The target was the EexN family lipoprotein from Candidatus Enterovibrio escacola.

Target sequence: MFQYLRLLLLAIVLVGCGEATYDVDYYASHDTERLEKLDWCKKSMDRKLLTNCLNALDADTDIKIKKMFGDGFPRT

Starting nanobody, numbered sequentially along its chain: EVQLVESGGGLVQAGGSLRLSCVASGILDENDLLAWYRQPPGNERDWVATIAVAVTLYADSVKGRFTVSRDNAKNTLYLQMNSLEPEDTATYYCWDHDRKIWGQGTLVTVSS

In silico complex, binder last:
Amino acid sequence: MFQYLRLLLLAIVLVGCGEATYDVDYYASHDTERLEKLDWCKKSMDRKLLTNCLNALDADTDIKIKKMFGDGFPRT
Amino acid sequence: EVQLVESGGGLVQAGGSLRLSCVASGILDENDLLAWYRQPPGNERDWVATIAVAVTLYADSVKGRFTVSRDNAKNTLYLQMNSLEPEDTATYYCWDHDRKIWGQGTLVTVSS
């Protein structure tokens, strides 16, 4: 009985951890998903170190820097 | 509405140091891209430094002398200015790129 409960709990954890890993280019081309992921990631320190969170952040940072400098350097 | 307020400006001798602060009246998103600009007397506002979570960028004229940093717990952006020169004399402004808001400015005067 206890052994089956332990296996069931492990299966639940594996399903929760089975999310696909997305790279920086994916998040750069999917604005809504990137922004929603970032809101989720910043809610705890443990989340911020997850691969999808790091990749979403890198994409978001690259987009912002490109807009800041690619749209003309803000000199005024 | 969030407001940005700079402080720490003043009169300093050439070769001296100042630390500027920019305090937000509300909670800033930790992922916001923040920057310092400066406007020398009679001139346009020039970019000085940018900080995001994983990157800092500096104008060539300040590299090695200025350091930008942030403390998200205090909603505060900092600019440490070392080895100040008379040409660093300007009103310094903080900028939140994501919110498109400016601070009101703090004057730095560097005397020879």

All structures, and every gain or loss in binding, were computed predictions that no experiment checked.

The first candidate was D98V, in the binder's CDR3, where the aspartate lay against the target's K64 and formed a salt bridge with it. The calculation strongly disfavored it, and the starting design remained the incumbent. No reliable binding mode emerged. Valine cannot pair with a lysine's positive charge, so the lost bridge was the likely cause.

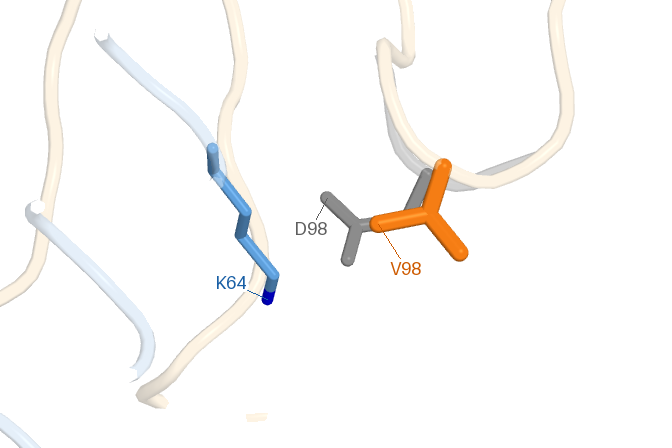
The binder's D98V beside target K64, overlaid on the earlier pose, with the old side chain gray, the new one orange and target residues blue. Each close-up shows one of several predicted models, with close polar atoms joined by dashes; a bond that most other predictions lack is treated as absent in the text.

Next came E30P in CDR1, replacing a glutamate that made a salt bridge with the target's K48. It ranked lower than the incumbent, and its placement was uncertain. Proline removes the charge and also restricts the backbone, and either could have hurt.

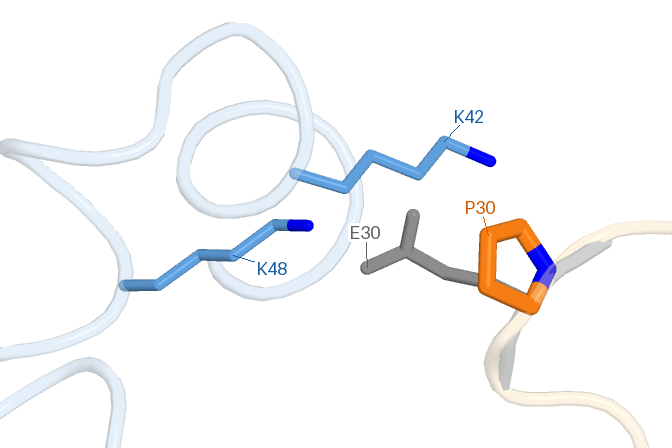
The binder's E30P with target K42 and K48.

D32N+D98G changed two binder aspartates: D32 in CDR1, which only grazed the target's K64, and D98, its salt-bridge partner. The pair ranked far lower and gave no trustworthy complex. Losing the bridge again was a plausible explanation, although the separate cost of D32N could not be judged.

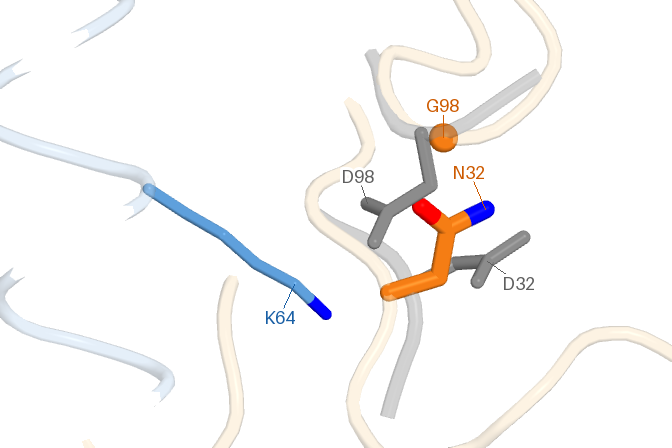
The binder's D32N+D98G near target K64, overlaid on the earlier pose.

In E30N+A52L, the binder's glutamate facing target K48 was replaced along with a CDR2 alanine that lightly brushed target T61. This candidate was heavily disfavored, with no dependable pose. Asparagine lacks the charge for a salt bridge, and leucine may have been too bulky for the alanine's space, but the two effects could not be separated.

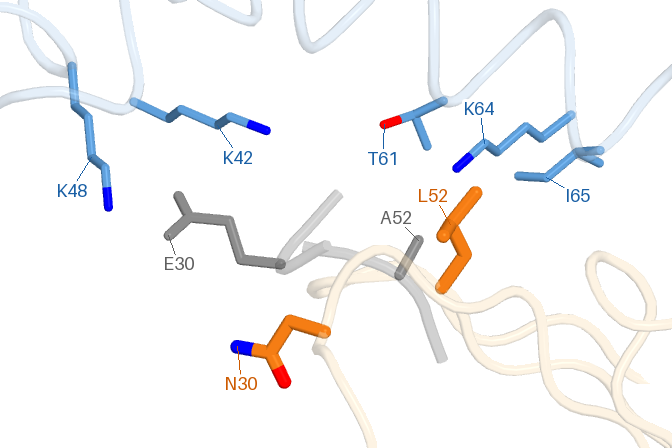
The binder's E30N+A52L with target K42, K48, T61, K64 and I65.

T50E altered a CDR2 threonine that sat just within reach of the target's M68 and F69. The ranking dropped sharply, and the model could not settle on a complex. Both target neighbors are hydrophobic, so a carboxylate there would probably have given up water without gaining a charged partner.

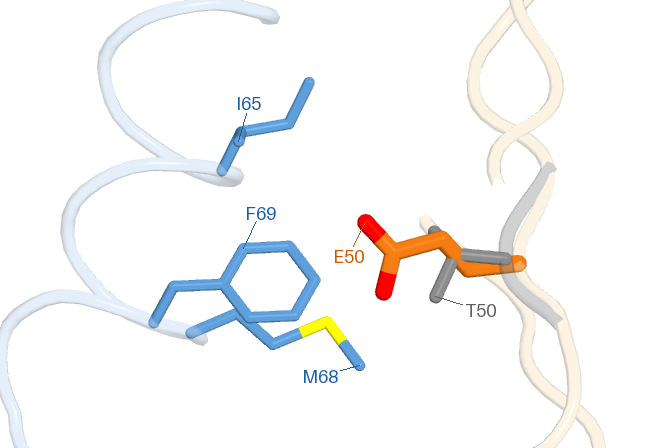
The binder's T50E near target I65, M68 and F69, overlaid on the earlier pose.

E30S returned to the binder glutamate that paired with target K48. The calculation disfavored it, again without a convincing pose. Serine does not constrain the backbone as proline does, so the lost negative charge, shared by every replacement at this position, became the simplest explanation.

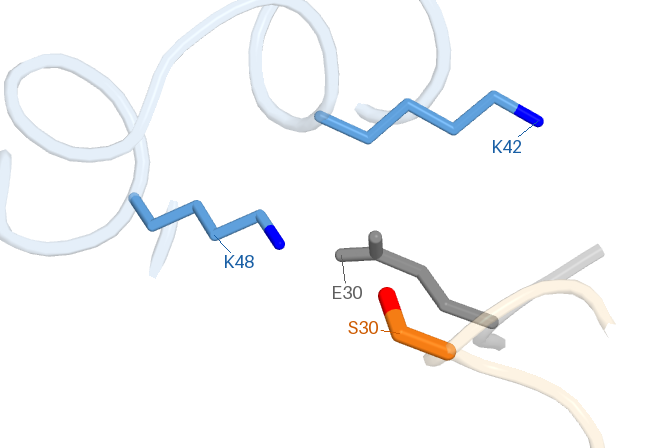
The binder's E30S with target K42 and K48.

A54L enlarged a CDR2 alanine that had no consistent contact with the target. It ranked higher and became the incumbent. The leucine rested against the target's L57 and D58. Its longer nonpolar side chain apparently reached a stretch of helix that alanine had left uncovered, adding contact without sacrificing a charge pair.

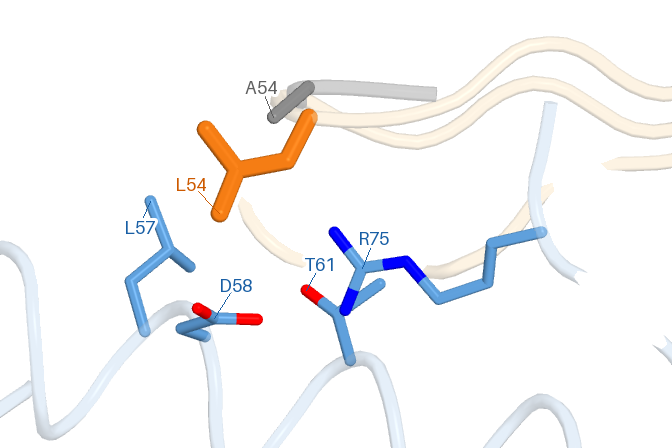
The binder's A54L with target L57, D58, T61 and R75.

H97L, built on that design, replaced a CDR3 histidine lying against the target's K64, K67 and M68. The calculation favored it, and it joined A54L in the incumbent. The leucine touched only K64, while the binder's L33 and L57 lost contact with target I65, so the contacts did not account for the gain. Possibly leucine suited the hydrocarbon stem of the lysine better than a polar ring did.

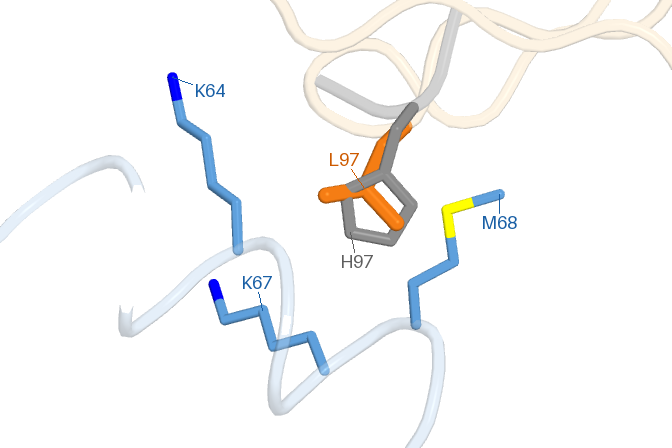
The binder's H97L with target K64, K67 and M68.

D32Q+L54K combined a change to the aspartate skirting target K64 with one to the CDR2 leucine, which by then covered target L57, D58 and T61. It ranked far below the incumbent. Binder Q32 still only skimmed K64, and binder K54 traded the leucine's packing for a salt bridge with D58. The binder's L33 and L57 regained target I65, but its L33 lost target M68 and its V55 lost target T61 and R75. An exposed salt bridge may have been poor compensation for nonpolar contact, though D32Q could also have caused the decline.

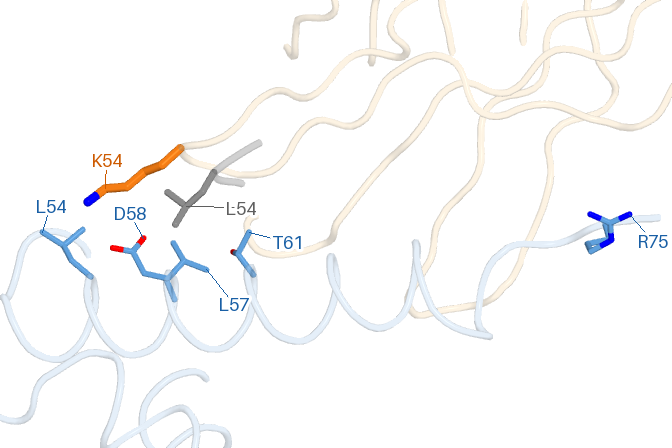
The binder's L54K with the target's own L54, L57, D58, T61 and R75.

V55I+L57F enlarged two binder residues in CDR2: V55, which touched target T61 and R75, and L57, which touched target F73 and R75. The combination was disfavored. The isoleucine hardly reached T61, the phenylalanine lay against target I65, F69 and F73, and neither retained R75. Elsewhere, binder L33 picked up target I65, and binder L97 gained target M68 as binder T50 lost it. The extra bulk seemed to rearrange the fit without improving it, and neither replacement could be blamed alone.

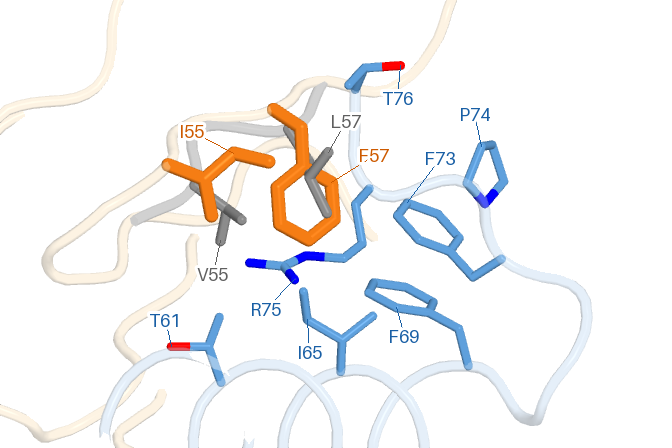
The binder's V55I+L57F with target T61, I65, F69, F73 and R75.

L33F+R99L changed a CDR1 leucine resting on the target's K64 and M68, and a CDR3 arginine with no lasting target contact. This pair ranked higher, and both replacements entered the incumbent. Binder F33 spread across target T61, K64 and I65, while L99 remained out of contact. Target M68 gained binder L97 as a neighbor and lost binder W47. The aromatic ring may have covered the helix better, but removing a positive charge near a lysine-rich surface might also have helped, so the credit stayed with the pair.

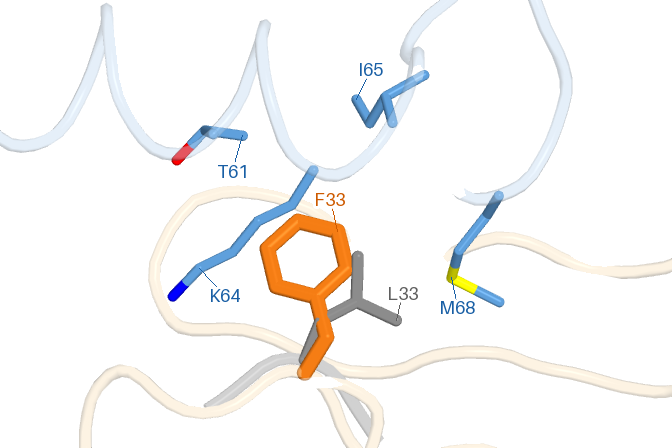
The binder's L33F with target T61, K64, I65 and M68.

D32V replaced a CDR1 aspartate that had no persistent target contact in this incumbent. The calculation disfavored it by a wide margin. The valine made no stable contact either, but the backbone hydrogen bond from neighboring binder N31 to target K64 disappeared. The aspartate may therefore have held the loop in shape, or contributed useful charge from a distance. Either role would fit the poor showing of the earlier pairs containing D32N and D32Q.

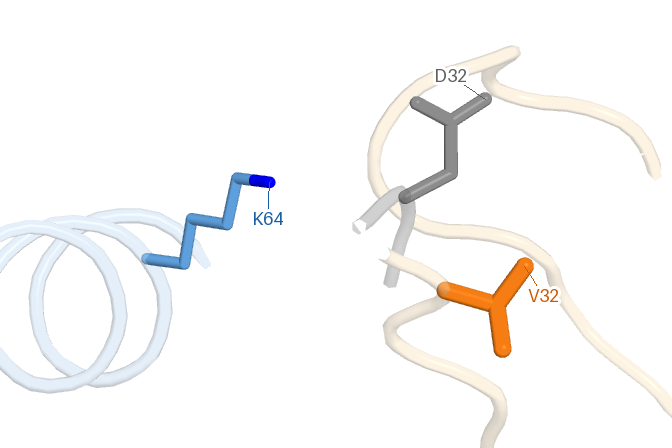
The binder's D32V with target K64.

D98Y put an aromatic residue in place of the binder aspartate that packed and paired with target K64. It ranked much lower, and no credible pose was found. Small, branched and aromatic substitutes had now all appeared in strongly disfavored candidates, which suggested that the negative charge was what mattered here.

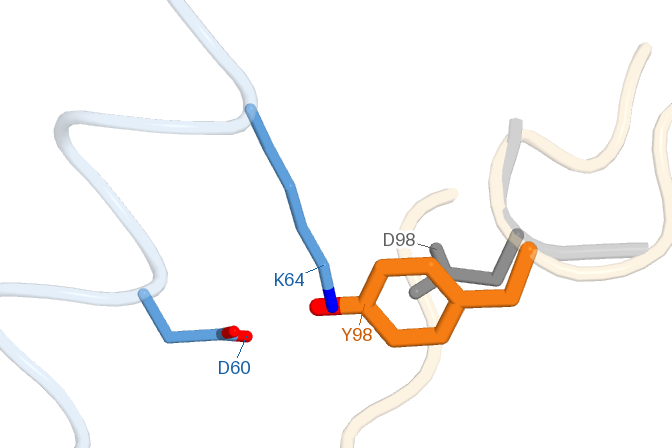
The binder's D98Y near target D60 and K64, overlaid on the earlier pose.

N31I+L97D replaced the CDR1 asparagine whose backbone bonded to target K64, and the CDR3 leucine that lay on target K64 and M68. The result fell far down the ranking. Binder I31 touched target K42, K48 and L57 but lacked the backbone bond, while binder D97 formed a salt bridge with K64 and left M68. Binder D29 switched its salt bridge from target K42 to K48, binder E30 reached target M45, and binder F33 and W47 lost target T61 and F73, respectively. The new contacts probably did not repay this wider disturbance, whichever replacement drove it.

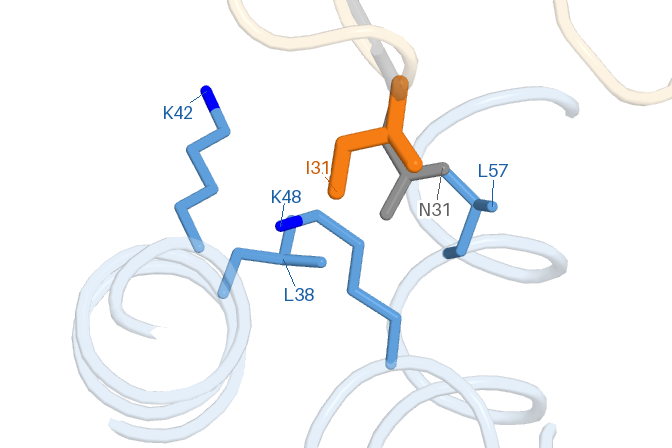
The binder's N31I with target L38, K42, K48 and L57, the old binder overlaid on the new pose.

D29K reversed the charge of a CDR1 aspartate that formed a salt bridge with target K42 but also sat near the like charge of target D39. It ranked lower than the incumbent. The lysine found no regular partner, although binder N31 gained contact with target L57 and a hydrogen bond to target D60. The attraction to K42 was apparently worth more than relief from D39.

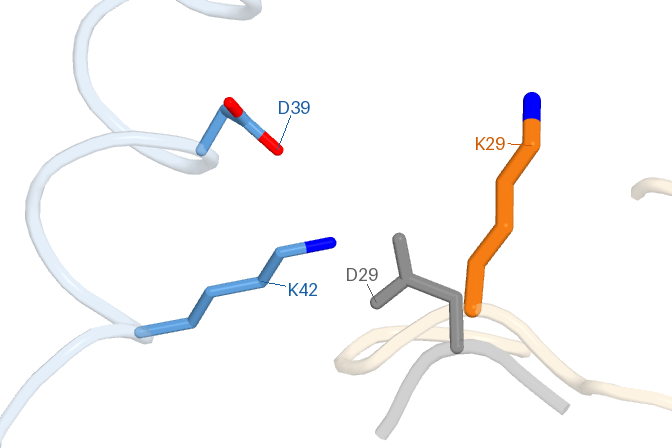
The binder's D29K with target D39 and K42.

N31F changed the binder asparagine on its own, at the site of the backbone hydrogen bond to target K64. The calculation disfavored it. The bond survived, the ring lay against target L38, K42 and L57, and binder D29 added packing against K42, so the contacts offered no clear reason. As with isoleucine, a hydrophobic side chain may have suited this polar loop less well than asparagine.

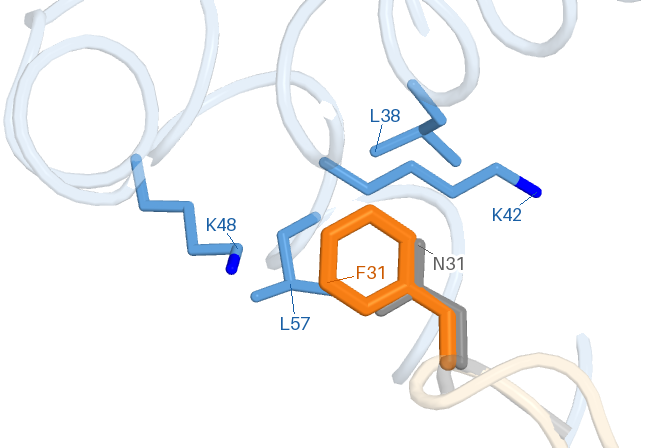
The binder's N31F with target L38, K42, K48 and L57.

F33R replaced the CDR1 phenylalanine covering the target's T61, K64 and I65. It was strongly disfavored, and its position on the target could not be established. Arginine would have brought a positive charge next to K64 and onto a partly hydrophobic patch, a likely mismatch where leucine and phenylalanine had both been accommodated.

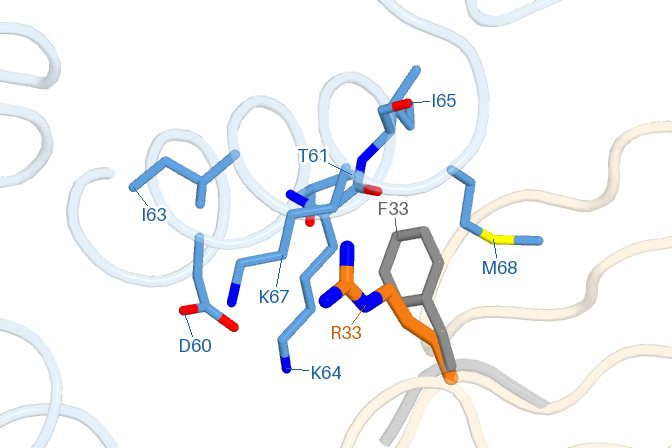
The binder's F33R near target T61, K64, I65 and M68, overlaid on the earlier pose.

T50P+L54I altered two CDR2 residues, the threonine now resting on target M68 and the leucine on target L57, D58 and T61. The pair ranked far lower and yielded no reliable structure of the complex. Proline may have distorted the backbone, and isoleucine, which branches closer to the main chain, may have fitted differently from leucine. Their individual effects remained unresolved.

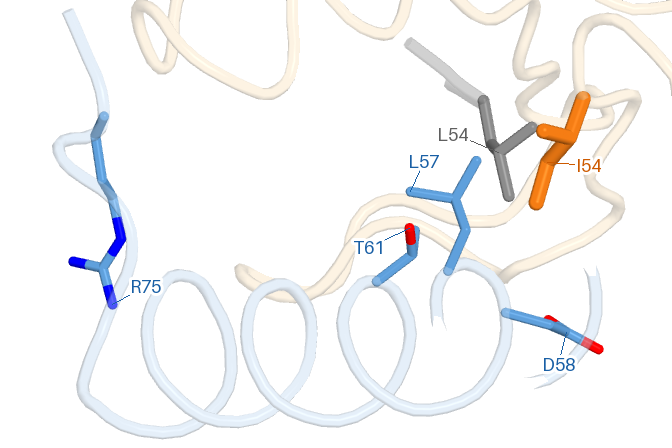
The binder's L54I with target L57, D58, T61 and R75.

The best design overall was thus the incumbent carrying L33F+A54L+H97L+R99L. It ranked far higher than the starting nanobody, and its interface was predicted with confidence.

Final sequence: EVQLVESGGGLVQAGGSLRLSCVASGILDENDFLAWYRQPPGNERDWVATIAVLVTLYADSVKGRFTVSRDNAKNTLYLQMNSLEPEDTATYYCWDLDLKIWGQGTLVTVSS

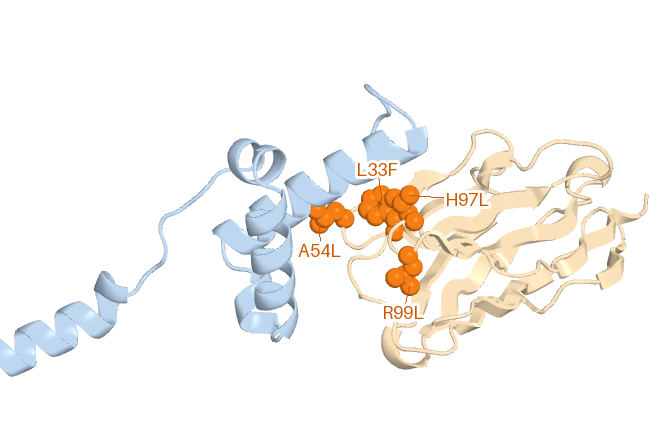
The final complex, with the target pale blue, the binder pale orange and the side chains that differ from the start as orange spheres.

Taken together, the predictions favored a binder that met the target's lysines with acidic side chains: D29 for K42, E30 for K48 and, most clearly, D98 for K64. They also favored keeping the binder's N31, whose backbone bonded to K64, and D32, which seemed to support the interface indirectly.

Along the target's helix and the loop after it, the calculation preferred well-fitted, uncharged and mostly hydrophobic side chains. Binder L54 covered target L57, D58 and T61, with binder V53 also on target L57. Binder F33, adopted together with R99L, covered target T61, K64 and I65, and binder L97 lay on target K64 and M68. The binder's Y37 and T50 also met target M68, its W47 met target F69 and F73, and its V55 and L57 reached target I65 and R75.

The predictions argued against removing those acidic residues, placing a charge at binder position 33 or 50, or making position 31 hydrophobic. Less certainly, because the replacements came in pairs, they discouraged charges at binder positions 54 and 97 and extra bulk at 52, 55 and 57. A new salt bridge or added contact did not by itself raise the ranking; the favored candidates introduced nonpolar side chains while leaving the existing charge pairs intact.